# Changes to a nanobody against a Micromonospora DUF6205 protein

The target was a DUF6205 family protein from Micromonospora, possibly a single domain of it, and the binder was a 116-residue nanobody.

Target sequence: MGYDTRVTGAILISPPIPYAVLAGSRFLGWPYRRFVDKDCVLRVVEQVPEGGDGSLVRRVADAIVPAVQGPYSAHRLVDDVQDVLRIYGAERTFTGRLTCLGEEAGDIWRLEIHEGQAVRVEPRLVWPDGTEGLTP

Starting nanobody: EVQLVESGGGQVETGGSLRLSCQASGSTFSRYAMAWFRQRPGKEREFVATISGDGSYTTYGSSVKGRFTISRDNAKSTVYLQMNSLKPEDTAVYYCYADTLSDDSWGQGTQVTVSS

Co-folded model of the target and the binder:
């Protein structure tokens, strides 16, 4: 095994993407696609539209989530999320973040959405007296 | 199991219009979202339009928004794609798709050719 990262969290999609838009997408995970070759997938849920009679159920993708529960090689995570934004992002808002914990101590970062772009953000270590961790 | 048959394809001049139809067979058509996809020469299949089961919600691909209109007639188990202001770039095989919640169903496709 190479270097693994545990990825948690979700990037929420508003309005959600109707499943029909996603037919055949490589960003679908199990059970909609047997083989997943991306570092993120779209979370598909069933939805009963508000105000309907309850007989109309639809599938939508409401979030971008990690491709694997647990540790995995996530070296393309930022690129794959960026591809989702590029392909499906028109007229949609993406909120939230993914939190990434690598194997080595201090390897902590987030994937955030800034102005429609997927970006890696690293935390700053700040002591109670306000000094940063790299300051003697 | 849902079977889908597209029709209405053909050749048309730039700026012209066509109306595609997709006849569904099988069970409860009105419960399923329907969509059109297309495959242009040398390209992957791409999303064109979708409509919810009751017709209340539609979405379009950016390259066709404003020119194409999806609609459905649940009494006839049919979904339509009205294609206006056609361009040579719209030349493709158009596929009907049904989101049946348990199985995905695709039609065999109908050819649309837009001449300059």
């Amino acid at each position: 095994m190479g270097y693994d990262t545990r990825v948690t969290g979700a990037i929420l999609i508003s309005p959600p993407i109707p499943y029909a838009v996603l037919a055949g997408s490589r960003f679908l995970g199990w059970p909609y696609r047997r083989f997943v070759d991306k570092d993120c997938v779209l979370r598909v849920v069933e939805q009963v539209p508000e105000g309907g009679d309850g007989s109309l159920v639809r599938r939508v993708a409401d979030a971008i989530v990690p491709a694997v529960q647990g540790p995995y090689s996530a070296h393309r995570l930022v690129d794959d999320v960026q591809d989702v934004l590029r392909i499906y992002g028109a007229e949609r808002t993406f909120t939230g973040r993914l939190t990434c914990l690598g194997e080595e101590a201090g390897d902590i970062w987030r994937l955030e959405i800034h102005e429609g772009q997927a970006v890696r953000v690293e935390p700053r270590l700040v002591w109670p007296d306000g000094t940063e961790g790299l300051t003697p | 199991e849902v079977q889908l048959v597209e029709s209405g394809g053909g050749q048309v001049e730039t700026g012209g219009s066509l109306r595609l139809s997709c006849q569904a067979s099988g069970s409860t058509f009105s419960r399923y979202a329907m969509a059109w996809f297309r495959q242009r020469p040398g390209k992957e299949r791409e999303f064109v339009a979708t409509i919810s089961g009751d017709g209340s919600y539609t979405t379009y691909g950016s390259s066709v928004k404003g020119r194409f209109t999806i609609s459905r007639d649940n009494a006839k188990s049919t979904v339509y794609l009205q294609m206006n202001s056609l361009k040579p770039e719209d030349t493709a095989v158009y596929y009907c798709y049904a989101d049946t919640l348990s199985d995905d169903s695709w039609g065999q496709g109908t050819q649309v050719t837009v001449s300059s």

The site took in the target's helical Y19, A20 and V21, strand residues E46, R58 and R59, and loop residues P18, A23, R26, L56, V57, E91 and R92. Numbering runs sequentially along each chain and follows no antibody scheme. All structures were modeled, so every binding effect described here is a prediction, not a measurement.

In the starting design, nanobody F37, F47, Y97 and W106 covered the target's A20, V21 and A23. The binder's D99 and D104 formed salt bridges with target R59, and its K65 formed one with E91.

## Variant 1: G53P

G53P, in CDR2, gave a poorer predicted binder than the starting design. The glycine had made no steady target contact, and the proline variant had no reliable pose. Proline restricts the backbone, but the contacts did not explain the result.

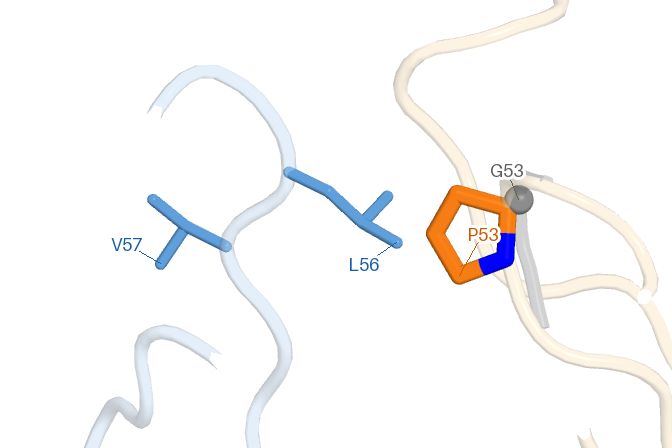
G53P laid onto the earlier pose near target L56 and V57, with the old side chain gray, the new one orange and target residues blue. Here and below, any dashes link polar atoms that lie close in one sampled model; only those that persist from model to model count as bonds in the text.

## Variant 2: R31K and D103S

Pairing R31K in CDR1 with D103S in CDR3 also made a poorer predicted binder. R31 had grazed target S55 and L56, while D103 had no consistent contact. The variant could not be placed confidently, and neither change could be singled out.

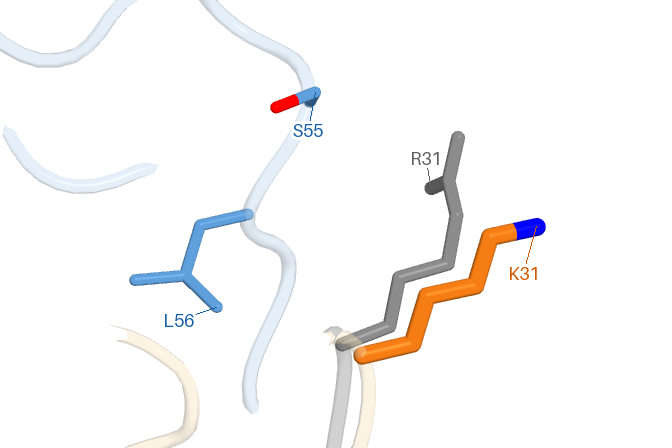
R31K laid onto the earlier pose, with target S55 and L56.

## Variant 3: A35M

With A35M in CDR1, the nanobody was a poorer predicted binder than the start. The alanine had lightly touched target A20, and no dependable pose emerged with methionine. There may have been too little room for a long side chain so near the helix.

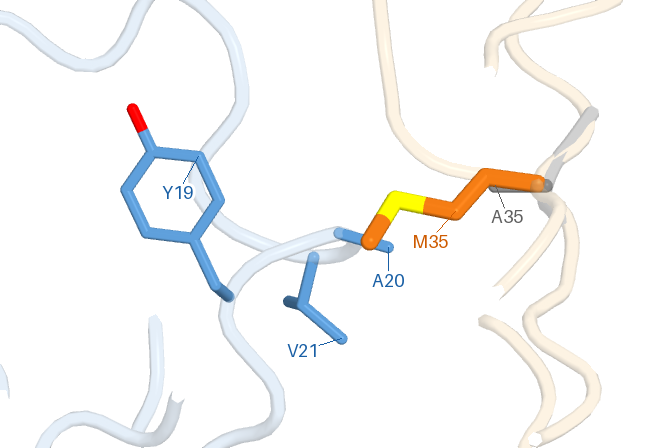
A35M laid onto the earlier pose, with target Y19, A20 and V21.

## Variant 4: A33D and L101I

A33D in CDR1 and L101I in CDR3 produced a better predicted binder, which became the running best. A33 had made no steady contact, whereas D33 brushed target A20 and R58, bringing a negative charge near the arginine. I101 kept the leucine's packing against target R59 and added a backbone hydrogen bond to it, perhaps because the branched side chain favored a suitable loop shape. Either change, or both, could have supplied the gain.

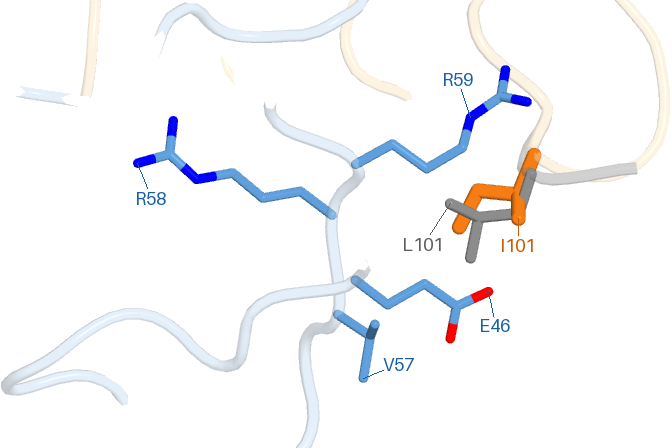
L101I with target E46, V57, R58 and R59.

## Variant 5: D33E, D99S and I101D

The combination of D33E, D99S and I101D was a far poorer predicted binder than the running best. It had no trustworthy pose. Serine could not replace D99's salt bridge to target R59, aspartate lacked I101's nonpolar packing surface, and glutamate lengthened the side chain near target R58. Any of these might have contributed.

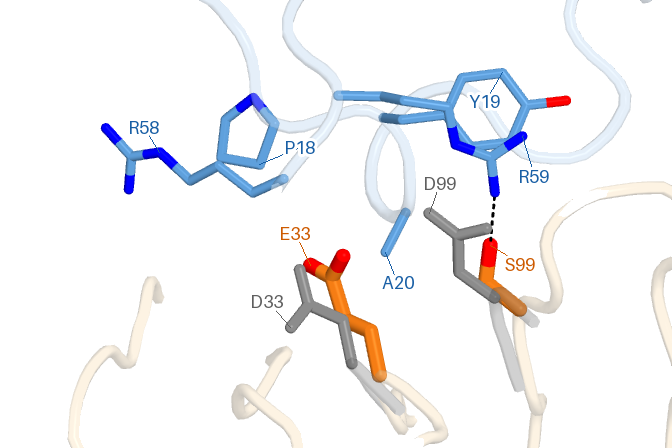
D33E and D99S with target P18, Y19, A20, R58 and R59.

## Variant 6: D99E and I101M

A much poorer predicted binder came from D99E with I101M, both in CDR3. Both original residues had engaged target R59, and the variant lost a confident placement. Since the charge at 99 and the nonpolar character at 101 were preserved, length or shape probably mattered at one or both positions.

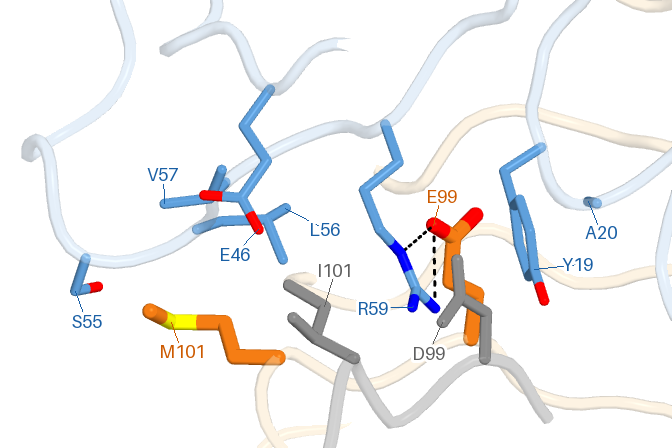
D99E and I101M with target Y19, A20, E46, L56, V57 and R59.

## Variant 7: G53P

Made on the design carrying D33 and I101, G53P yielded a better predicted binder and was kept. Where glycine had no steady contact, proline lightly touched target R58. Elsewhere, binder T50 gained packing against V21, and binder Y57 gained a hydrogen bond to R92. Proline may have steadied CDR2 in a shape that suited this design. Its opposite effect in variant 1 showed that the outcome depended on the surrounding sequence.

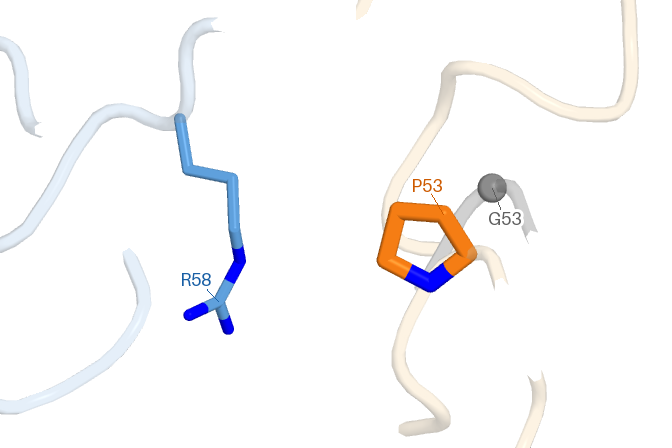
G53P with target R58.

## Variant 8: R31K

R31K alone left the nanobody an equally good predicted binder, or nearly so, and the running best stood. Lysine lay against target L56 as arginine had. Both have a long hydrocarbon stem, which may have been all this contact needed.

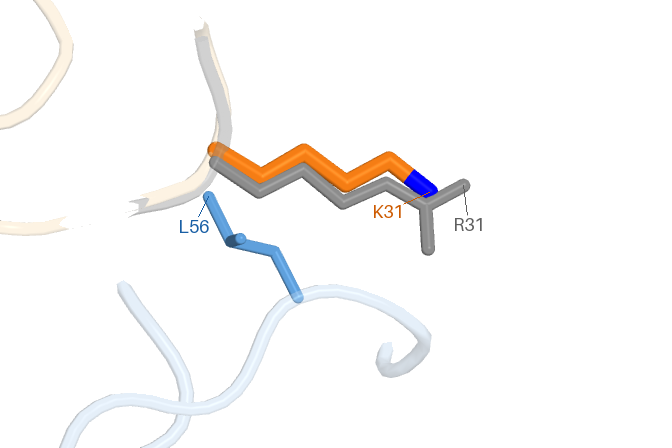
R31K with target L56.

## Variant 9: T50N and Y97I

T50N in CDR2 together with Y97I in CDR3 made a far poorer predicted binder. T50 had rested against target V21, and Y97 against A20 and A23, but the variant had no reliable pose. A more polar residue at 50 and the loss of the broad ring at 97 could each have weakened coverage of this nonpolar patch.

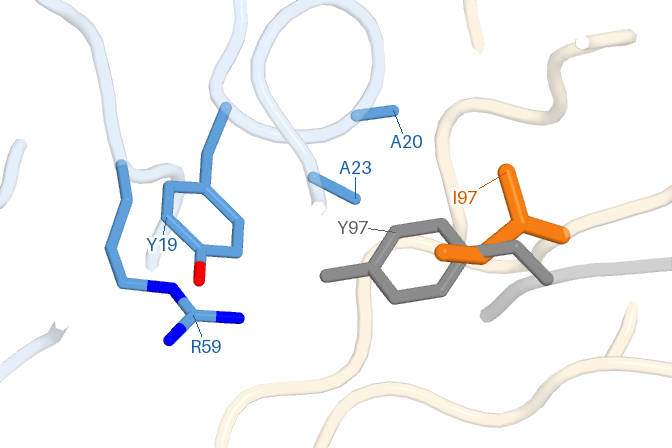
Y97I with target Y19, A20, A23 and R59.

## Variant 10: D104W

The CDR3 change D104W was enough to make a much poorer predicted binder. It removed a salt bridge to target R59, and the nanobody could no longer be positioned with confidence. The lost charge was a likely cause, although tryptophan's bulk could also have interfered.

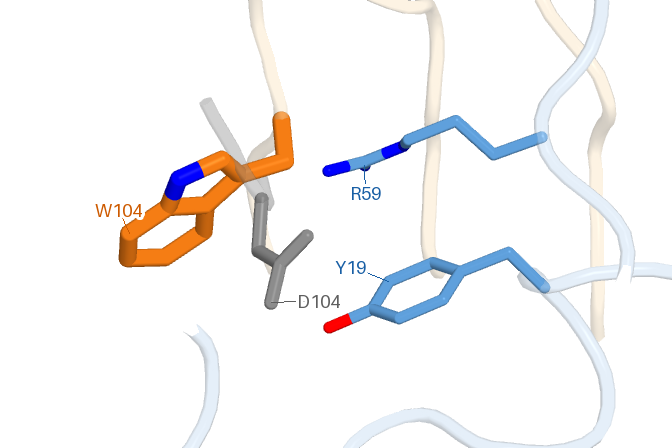
D104W with target Y19 and R59.

## Variant 11: D33I

D33I likewise gave a far poorer predicted binder. In the running best, D33 by now formed a salt bridge with target R58, and with isoleucine no dependable pose remained. This single change suggested that the interface had come to rely on the aspartate, whose charge a nonpolar side chain could not replace.

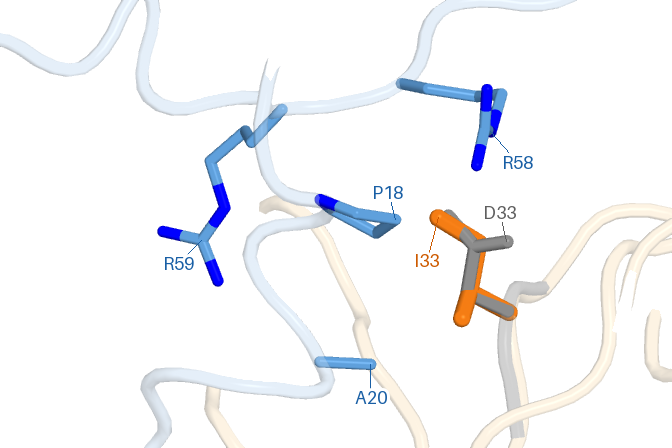
D33I laid onto the earlier pose, with target P18, A20, R58 and R59.

## Variant 12: R31K, D33N and Y97I

With R31K, D33N and Y97I, the design was a much poorer predicted binder. It adopted a different pose, in which K31 had no steady contact. N33 lay against target W30 instead of pairing with R58, and I97 had left A20 and A23 for W30 and R34. R31K alone had been neutral, so the lost charge at 33 and the lost ring at 97 were the likelier causes.

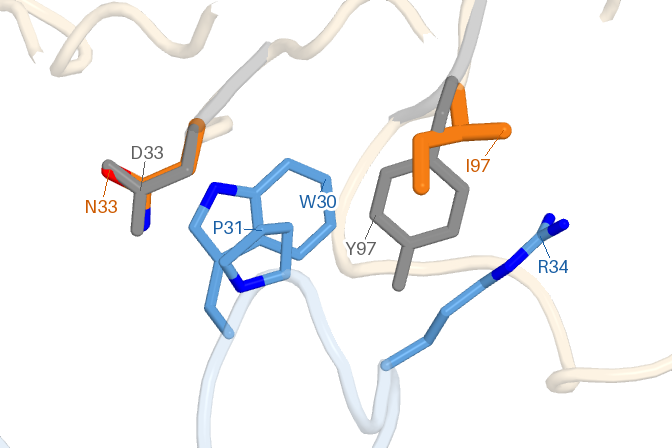
Y97I and D33N with target W30, P31 and R34, the old binder laid onto the new pose.

## Variant 13: D33F, P53G and I101R

A far poorer predicted binder resulted from D33F, P53G and I101R. All three original residues had touched target R58, and I101 had also held R59. The variant had no convincing pose. It removed an acid, loosened CDR2 and introduced a positive charge where the arginines might repel it, and these effects could not be separated.

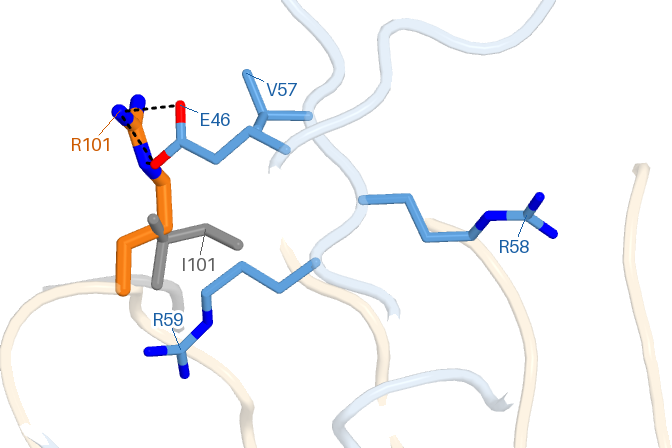
I101R with target E46, V57, R58 and R59.

## Variant 14: T50S

T50S in CDR2 made a better predicted binder and became the running best. Threonine had packed against target V21, while serine only skimmed A20 and V21. However, binder P53 now packed against R58, and binder T59 against V21. Removing a methyl group may have let the neighboring residues settle closer to the target.

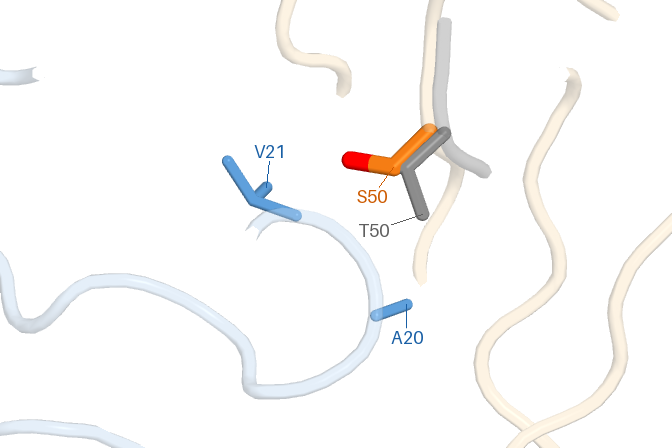
T50S with target A20 and V21.

## Variant 15: D33L, P53G and I101R

D33L, P53G and I101R together left a much poorer predicted binder. The pose shifted: L33 lay against target Y88, G53 had no steady contact, and R101 packed against E91. These residues had lost their hold on target V57, R58 and R59. As in variant 13, the loop chemistry probably no longer suited the two arginines.

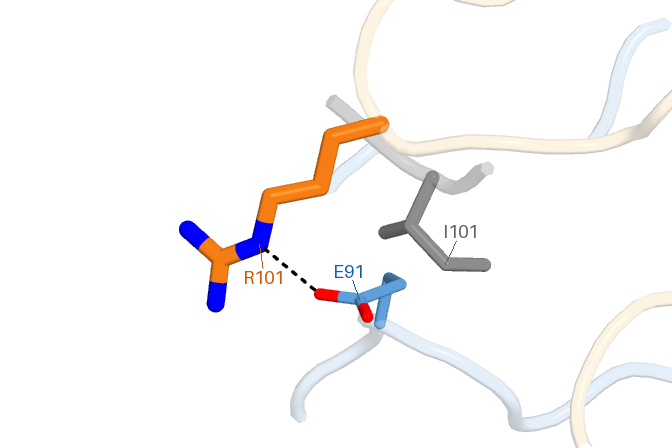
I101R with target E91, the old binder laid onto the new pose.

## Variant 16: R31K, Y57G and T59L

R31K, joined by Y57G and T59L in CDR2, gave a better predicted binder, and all three changes were kept. K31 preserved the contact with target L56. Binder G57 gave up the tyrosine's packing on P18 and its hydrogen bond to R92. Binder L59 packed against P18, whereas the threonine had met V21. Leucine suits proline's nonpolar ring, and removing the tyrosine may have made room for it, but neither CDR2 change was tried alone.

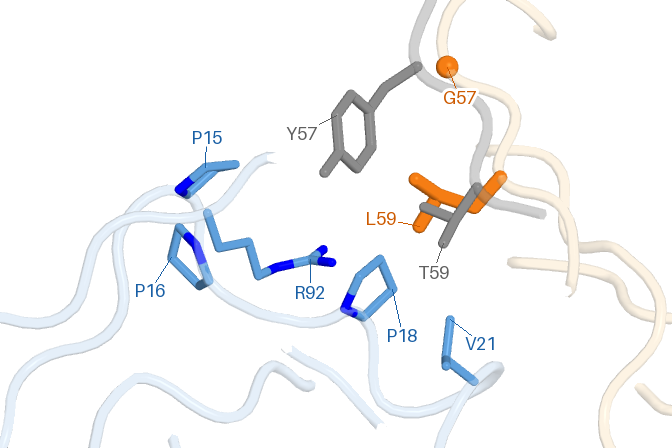
T59L and Y57G with target P15, P16, P18, V21 and R92.

## The final design

Variant 16 was the overall best, a far better predicted binder than the start, with a confidently modeled interface. It carried R31K, A33D, T50S, G53P, Y57G, T59L and L101I.

Final nanobody: EVQLVESGGGQVETGGSLRLSCQASGSTFSKYDMAWFRQRPGKEREFVASISPDGSGTLYGSSVKGRFTISRDNAKSTVYLQMNSLKPEDTAVYYCYADTISDDSWGQGTQVTVSS

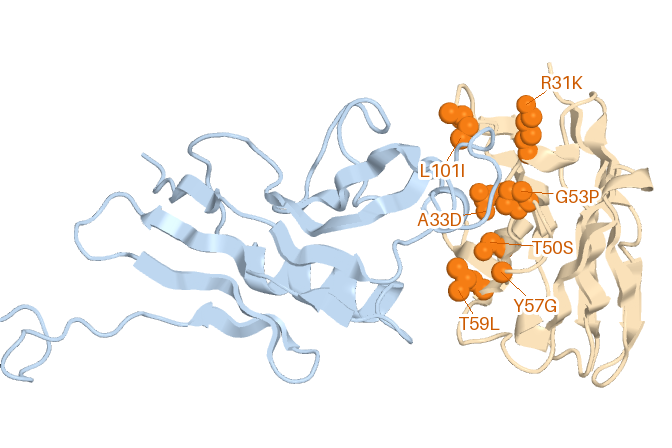
The whole final complex, with the target pale blue, the binder pale orange and side chains that differ from the start as orange spheres.

## What this target wants from a binder

The predictions favored aspartates facing the target's R58 and R59: binder D33 for the first, and D99 and D104 for the second. Binder I101 supported them by packing against both arginines and making a backbone hydrogen bond to R59.

On the nonpolar patch, the favored design placed aromatic F37, F47, Y97 and W106 over target A20, V21 and A23, with binder L59 against P18. Serine was preferred to threonine at binder position 50. Proline helped at 53 once D33 and I101 were present, and it finally lay against target L56, where either lysine or arginine at 31 also served. Framework E44 and K65 formed salt bridges with target R26 and E91, though neither was varied.

The clearest changes to avoid were a nonpolar replacement for D33, tryptophan at 104 and methionine at 35. Replacing D99 or Y97, or putting a charged residue or methionine at 101, also went with poorer predictions, but only in combination with other changes.